A methionine on one of the target's helices sits in the middle of this binding site, with an isoleucine and a valine to one side and a cluster of phenylalanines to the other. The target is the N-terminal Rossmann domain-containing KARI protein from Methanomicrobium, possibly just one domain of it, and the binder is a 77-residue minibinder.

Target sequence: MINRDVLSDYFAQNCGGRIAGVIGYGAEGAVCAECLRGAGINAVVGVRPGPSWERASTAGFEVYFISDAVAMSDIVLITHPPAIFEAIFPRFVRPFLRAGQELWFLDSNCLLLLHPDCPRRDEFALPEGVKIRIVGTDDFC

Starting binder: MLSLKEFREKRAKKARKRFFREHKEEIEEWLKKMEASPKVSKEDLKEAKKLSKNADRVPFNLFLMLYYKLIDKVEAE

Folding the sequences together gives this model.
């Protein structure tokens, strides 16, 4: 896990007054949301109804269903590990993406599902104009 | 001038409308499959019909969750 001060600085440097959507609110999602808030970034949390929703709301974040949080955001930050990402992306993320958004990954192994040679490539193909970034790096993929 | 919250919610509303527009035929075919399946209860079918109408009148998250729940149910043993 990246140091919180380093992560907050990274968000401050790269999010540029844009709206961030934190998709997922487990241990990693909570750290990302806290670091975005600490950096002064406008952030929303996208989760399904349940315990994560209640925890994020109690922590003071504005919480929406995944699809709404995706649509609201300029930066869609995926905080899930690959197995969960695989389950939610085709149904709750991909259909709600638009040109000009950035898709950021905390776990770079999620990118294996986006590769053109992936068996499920049609379910994971990105809309034109959506750029990909791994959190902690300076370049888009 | 919209508040930041109103601005974000407008984006979400546009995306929901786009989803229904772009998936209109898929949703219609989905409803036909649900009506024909013995795995779909009368209660779920009634809710599916209600939620498949105009997204502006019902919570979109409830529609989307039911949509995929019923797909999974029909495709399961």
């Amino acid at each position: 896990m990246i140091n919180r001060d380093v992560l907050s600085d990274y968000f401050a440097q790269n999010c540029g007054g844009r709206i961030a959507g934190v998709i997922g609110y487990g241990a990693e999602g909570a750290v990302c949301a806290e670091c975005l808030r600490g950096a002064g970034i406008n952030a929303v949390v996208g989760v399904r109804p349940g315990p994560s929703w209640e925890r994020a709301s109690t922590a003071g974040f504005e919480v929406y269903f995944i699809s709404d949080a995706v649509a609201m955001s300029d930066i869609v930050l995926i905080t899930h590990p690959p197995a969960i990402f695989e389950a939610i992306f085709p149904r709750f993320v991909r259909p709600f993406l638009r040109a000009g958004q950035e898709l950021w990954f905390l776990d770079s192994n999620c990118l294996l599902l986006l590769h053109p040679d992936c068996p499920r490539r049609d379910e994971f193909a990105l809309p034109e104009g959506v750029k990909i970034r791994i959190v902690g790096t300076d370049d888009f993929c | 001038m919209l508040s930041l919250k109103e601005f974000r919610e407008k984006r979400a509303k546009k995306a929901r409308k786009r989803f229904f527009r772009e998936h209109k035929e898929e949703i219609e075919e989905w409803l036909k499959k649900m009506e024909a399946s013995p795995k779909v209860s009368k209660e779920d079918l009634k809710e599916a019909k209600k939620l498949s109408k105009n997204a502006d009148r019902v919570p979109f998250n409830l529609f989307l969750m039911l949509y995929y729940k019923l797909i999974d149910k029909v495709e399961a043993e």

Every structure and outcome here comes from computational prediction, with nothing measured at the bench.

The binder's first helix runs across that methionine, Met72, and reaches the target's Ile19, Asp68 and Asp74. Its third helix covers the target's Phe65, Phe92 and Phe96. Each trial makes substitutions in the template, meaning the best design so far, which at first is the starting binder.

## Trial 1: E9F, M65A, Y68F

With E9F, M65A and Y68F, the binder is predicted to bind more weakly. In the first helix, Phe9 rests against the target's Tyr64 and Met72, which the glutamate only grazed. In the third, Phe68 keeps the tyrosine's contacts with the target's Arg91 and Phe92, but Ala65 is too short to reach the target's Pro49 and Phe65 as methionine did. That lost nonpolar contact is a plausible cost.

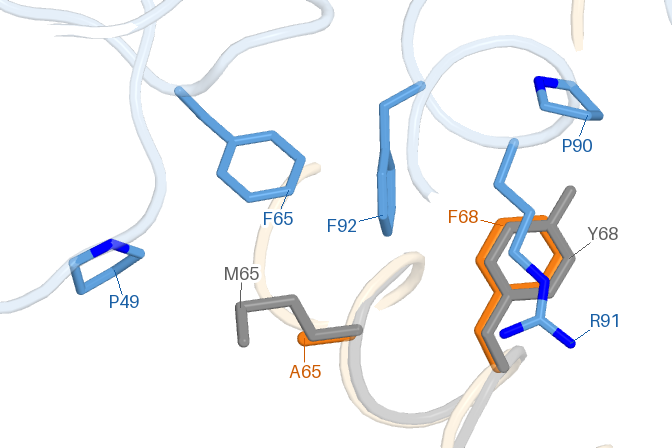
Y68F and M65A near the target's Pro49, Phe65, Arg91 and Phe92, with old side chains gray, new ones orange and target residues blue. Only one of the repeated predictions is pictured each time, with dashes for its possible hydrogen bonds; the description keeps to bonds found in a majority of the models.

## Trial 2: E9L, F60W, N61F

Predicted affinity decreases sharply with E9L, F60W and N61F. Locally, each gains something: Leu9 settles against the target's Tyr64, Asp68 and Met72, Trp60 touches Phe92 as well as Phe96, and Phe61 touches Pro49 as well as Phe65. But the binder shifts, and its Leu4, Phe7 and Arg8 lose contact with the target's Asn42, Ile19 and Val44, respectively. The added bulk may fit only by displacing the first helix.

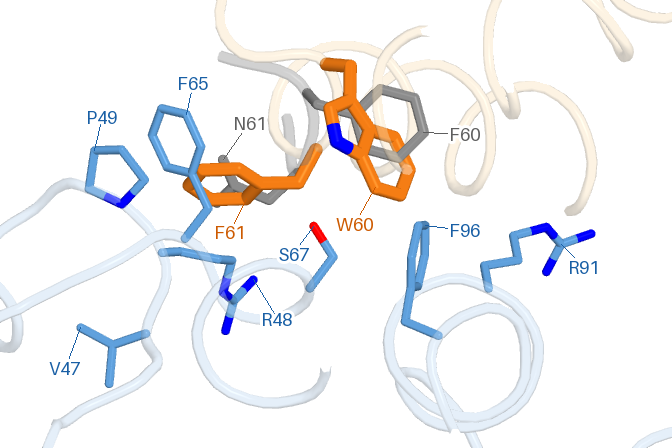
N61F and F60W near the target's Pro49, Phe65 and Phe96, with the old binder laid onto the new pose.

## Trial 3: R8N, F60L, D72Q

The combination of R8N, F60L and D72Q comes out behind in the prediction. Asn8 still hydrogen bonds to the target's Asn42 and adds a bond to Glu62, but it gives up the arginine's contacts with Ile19 and Tyr64. Leu60 stays against the target's Phe96 and also meets Ser67 and Asp68. Neutral Gln72 loses the aspartate's salt bridge to the target's Arg91. Either the shorter reach at 8 or the missing charge at 72 could be responsible.

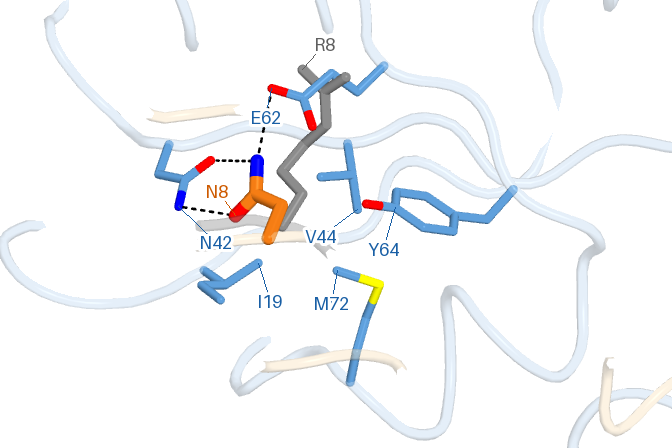
R8N among the target's Ile19, Asn42, Val44, Glu62 and Met72, with the old binder laid onto the new pose.

## Trial 4: K5R, N61D, M65E

K5R, N61D and M65E together are predicted to make binding much weaker. Arg5 forms a salt bridge with the target's Glu62, which the lysine hardly reached, and Asp61 adds hydrogen bonds to the target's Ile66 and Ser67. Glu65 trades the methionine's contacts with the target's Pro49 and Phe65 for one with Phe92, a ring the binder's Tyr68 now leaves. Stripping water from two carboxylates beside aromatic rings probably costs more than the new bonds repay.

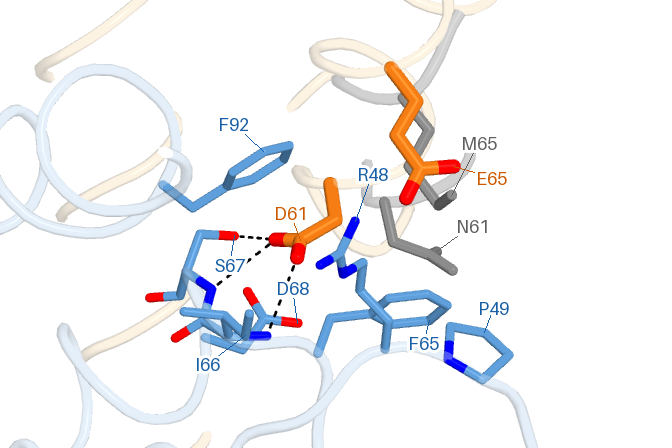
N61D and M65E beside the target's Pro49, Phe65, Ser67 and Phe92.

## Trial 5: L4W, F7E, R8N

A variant carrying L4W, F7E and R8N falls far behind in the prediction. All three original residues, near the start of the first helix, lie against the target's Ile19, and none of the replacements does. Trp4 keeps only the target's Asn42, Asn8 keeps only Met72, and Glu7 has no stable partner. Uncovering the nonpolar isoleucine and losing the arginine's hydrogen bonds likely both contribute.

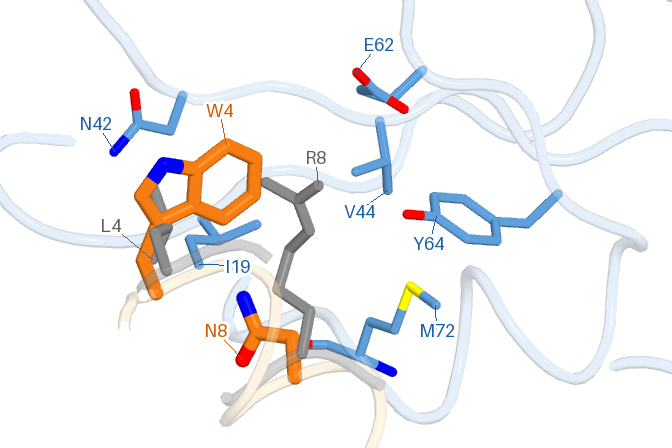
R8N and L4W near the target's Ile19, Asn42, Val44 and Met72.

## Trial 6: K5F, R16K, R18K

After K5F, R16K and R18K, predicted affinity drops steeply. Phe5 only brushes the target's Tyr64, and Lys16 preserves the salt bridge to the target's Asp68. The clearest loss is at binder position 18, where arginine hydrogen bonds to the backbone of the target's Pro95 and Leu97 and lysine makes no lasting contact. Arginine's broad guanidinium group can span two carbonyls, so charge alone may not be enough here.

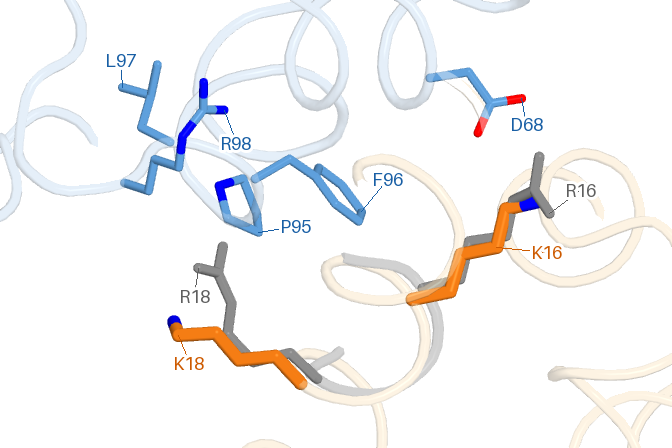
R18K and R16K with the target's Asp68, Pro95 and Leu97.

## Trial 7: R11H, A12R, L64Q

R11H, A12R and L64Q leave the design far behind in the prediction, with no reliable placement on the target. In the template, Arg11 hydrogen bonds to the backbone of the target's Met72 and pairs with Asp74. The binder's Ala12 fits against the target's Asp68 and Met72, while its Leu64 touches all three phenylalanines. Shortening the first, enlarging the second and making the third polar could each be disruptive, but there are no trustworthy new contacts to tell us.

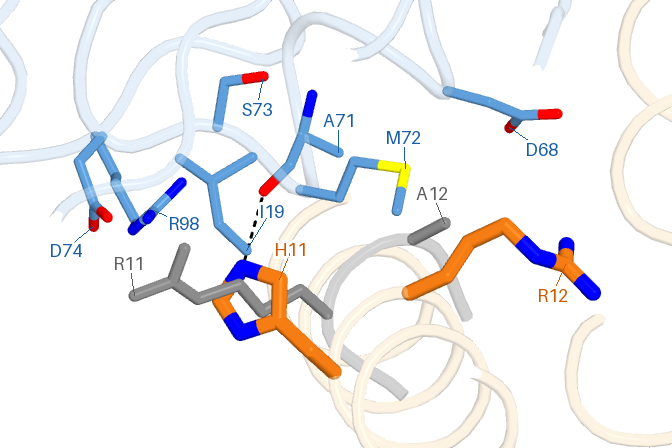
R11H and A12R near the target's Asp68, Met72, Asp74 and Arg98.

## Trial 8: K5L, R11E, A15V

The binder is predicted to bind far more weakly with K5L, R11E and A15V. Leu5 picks up the target's Ile19, and Val15 sits more firmly than alanine against Ala71 and Phe96. Glu11, however, loses all of the arginine's contacts, perhaps repelled by the target's Asp74. The binder's Arg8 takes over the bonds to Asp74 and the Met72 backbone, leaving Val44 behind, which suggests that this spot attracts a positive hydrogen bond donor.

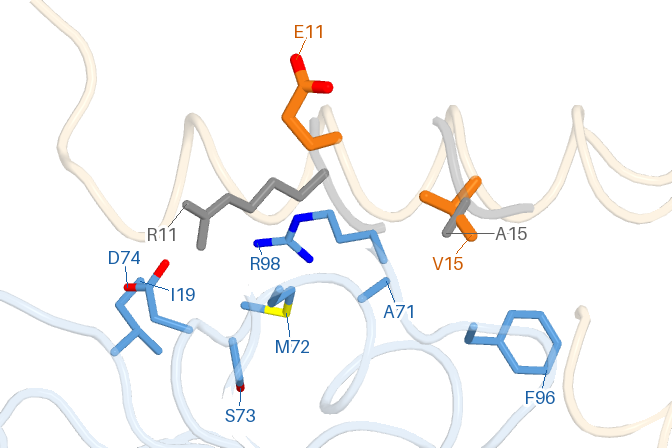
R11E and A15V near the target's Ala71, Met72, Asp74 and Phe96.

## Trial 9: R11F, A12S, Y68D

Predicted affinity decreases greatly with R11F, A12S and Y68D, and the binding position becomes uncertain. Phe11 cannot supply the arginine's salt bridge or side-chain hydrogen bond, and Ser12 brings a hydroxyl to where alanine meets the target's Met72. Aspartate at binder position 68 removes the ring that lay against the target's Arg91 and Phe92. Both helices may therefore lose their hold.

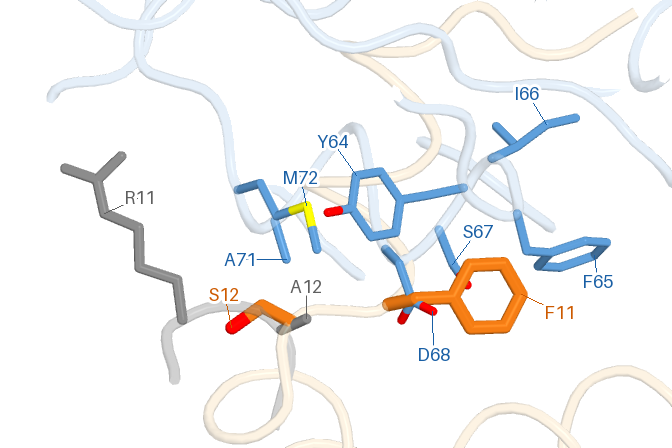
R11F and A12S near the target's Asp68, Ala71 and Met72, with the variant laid onto the earlier design's pose.

## Trial 10: R18F, F19L, Y68F

R18F, F19L and Y68F put the binder well behind in the prediction, which again finds no dependable way to dock it. Phe18 has no side-chain donors for the backbone of the target's Pro95 and Leu97, and Leu19 offers less surface than the ring that covered Pro95 and Phe96. Since Y68F kept its contacts in trial 1, the other two are likelier causes.

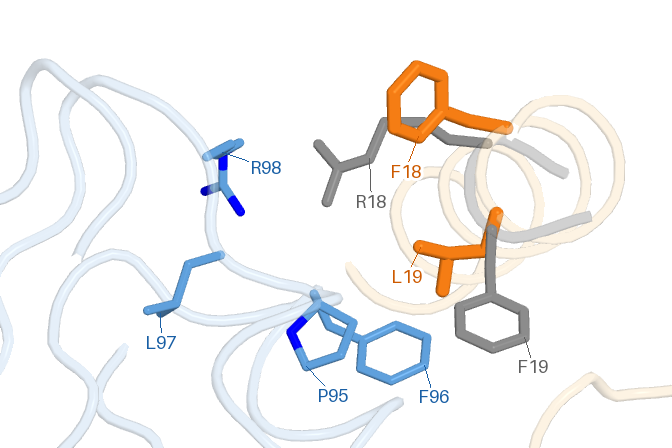
F19L and R18F by the target's Pro95, Phe96 and Leu97, with the variant laid onto the earlier design's pose.

## Trial 11: R11L, A12V, D72E

Much weaker binding is predicted for R11L, A12V and D72E. Val12 retains the alanine's contacts, and Glu72 retains the salt bridge to the target's Arg91. Leu11 merely skims the target's Ala71, Met72 and Arg98, without the arginine's polar bonds. The binder's Leu4 and Phe7 also come off the target's Ile19, hinting that Arg11 helps hold down that end of the helix, though the bulkier valine could play a part.

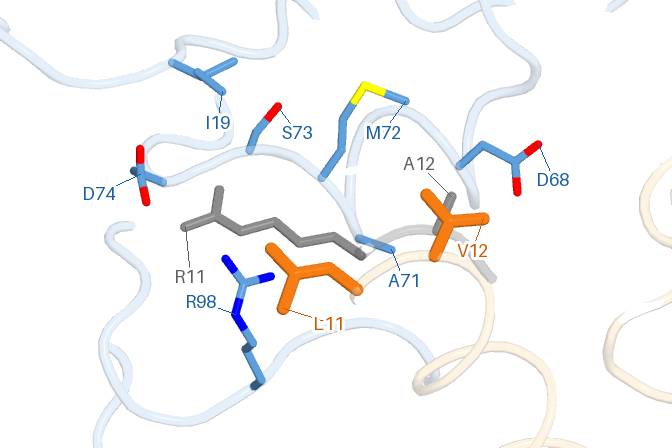
R11L and A12V near the target's Asp68, Met72, Asp74 and Arg98.

## Trial 12: R16K, M65W, Y68N

With R16K, M65W and Y68N, predicted affinity falls a long way. This time Lys16 scarcely reaches the target's Asp68, so that salt bridge is gone. Trp65 and Asn68 touch the same target residues as their predecessors, but the binder's Leu64 loses the target's Phe92. Keeping the same neighbors need not mean fitting as well: tryptophan may crowd the aromatic patch, and asparagine covers less of it than tyrosine.

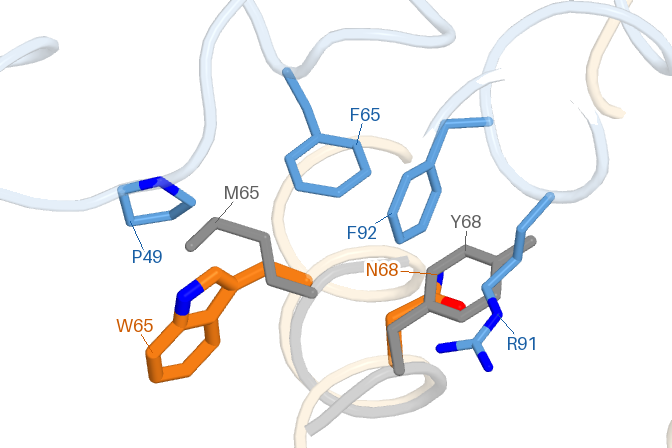
M65W and Y68N against the target's Pro49, Phe65, Arg91 and Phe92, with the old binder laid onto the new pose.

## Trial 13: A15L, F19V, N61R

The A15L, F19V and N61R variant trails badly in the prediction, and its placement cannot be trusted. Leu15 adds bulk where alanine just reached the target's Ala71 and Phe96, Val19 removes the ring over Pro95 and Phe96, and Arg61 puts a charge where asparagine met Phe65. Any of these might spoil the fit.

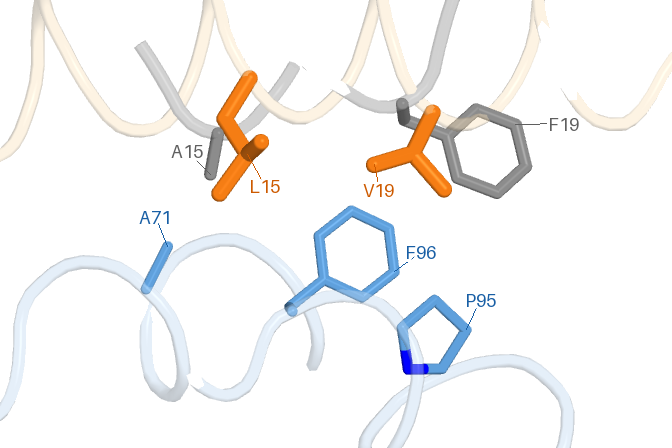
F19V and A15L beside the target's Ala71, Pro95 and Phe96.

## Trial 14: R8K, L31F, K69E

With R8K, L31F and K69E, the binder is predicted to bind more tightly. Like arginine, Lys8 lies along the target's Ile19, Val44 and Met72 and hydrogen bonds to Asn42. It exchanges the bond to the target's Tyr64 for a salt bridge with Glu62, while the binder's Leu4 slips off Ile19. The new charge pair is a plausible source of the gain, though binder positions 31 and 69, which make no regular target contact before or after, could act indirectly. All three substitutions enter the template.

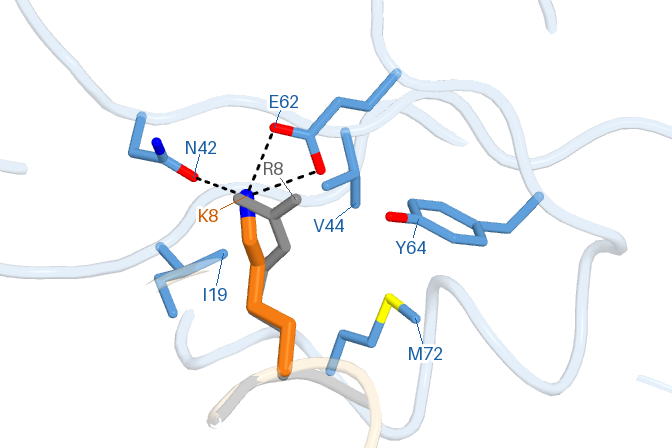
R8K among the target's Ile19, Asn42, Val44, Glu62, Tyr64 and Met72.

## Trial 15: P38K, A48V, N61Q

Adding P38K, A48V and N61Q increases predicted affinity. Gln61 leans on the target's Phe65 just as asparagine did. Binder positions 38, in a loop, and 48, in the second helix, have no consistent contact with the target in either design. The contacts do not explain the gain, and all three substitutions are carried forward.

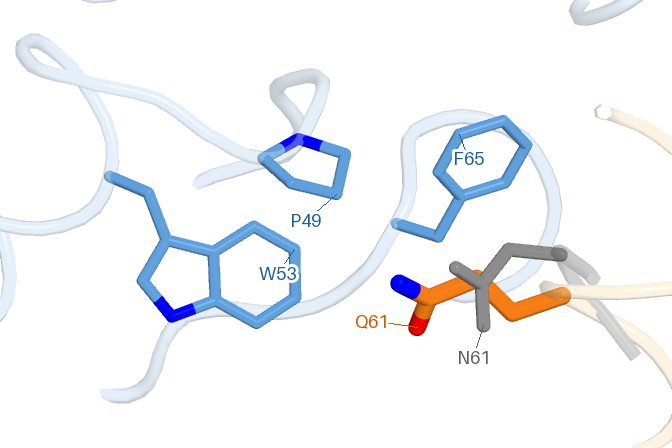
N61Q near the target's Pro49, Trp53 and Phe65.

## Trial 16: R11M, F19Y, Q61I

R11M, F19Y and Q61I come out behind the updated template in the prediction. Tyr19 maintains contact with the target's Pro95 and Phe96, as Ile61 does with Phe65. Met11 touches only the target's Arg98, forfeiting the bonds to Asp74 and the Met72 backbone, and the binder's Leu4 and Phe7 lose their partners. Those bonds seem to outweigh any repulsion between Arg11 and the target's Arg98.

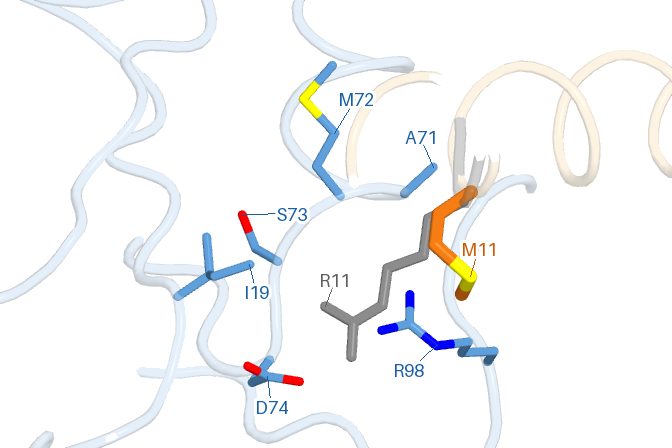
R11M near the target's Met72, Asp74 and Arg98.

## What this target wants

The best design comes from trial 15 and carries R8K, L31F, P38K, A48V, N61Q and K69E. Its interface is modelled with confidence, and it is predicted to bind much more tightly than the starting binder.

Final binder: MLSLKEFKEKRAKKARKRFFREHKEEIEEWFKKMEASKKVSKEDLKEVKKLSKNADRVPFQLFLMLYYELIDKVEAE

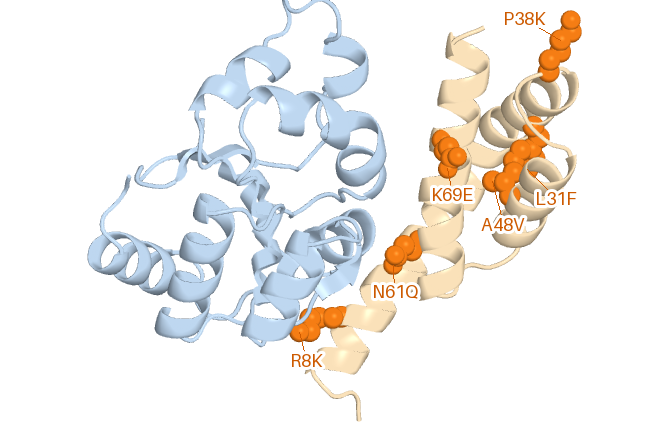
The final complex, with the target pale blue, the binder pale orange and side chains that differ from the start as orange spheres.

Because substitutions always come in threes, the preferences at single positions are inferences. On the binder's first helix, the predictions favor long, positive side chains: lysine at 8 for the target's Glu62, arginine at 11 for Asp74 and the Met72 backbone, arginine at 16 for Asp68, and arginine at 18 for the backbone of Pro95 and Leu97. Among these, they favor a small residue at binder position 12 and phenylalanines at 7 and 19, covering the target's Ile19 and its Pro95 and Phe96, respectively.

On the third helix, the predictions favor the binder's Phe60, Leu64, Met65 and Tyr68 over the target's phenylalanines, with a neutral glutamine at 61 and an acid at 72 facing the target's Arg91. They argue against putting charges or extra bulk on that aromatic patch, against replacing the binder's Arg11 or Arg18, and against gaining local contacts at the price of pulling the first helix off the target's Ile19.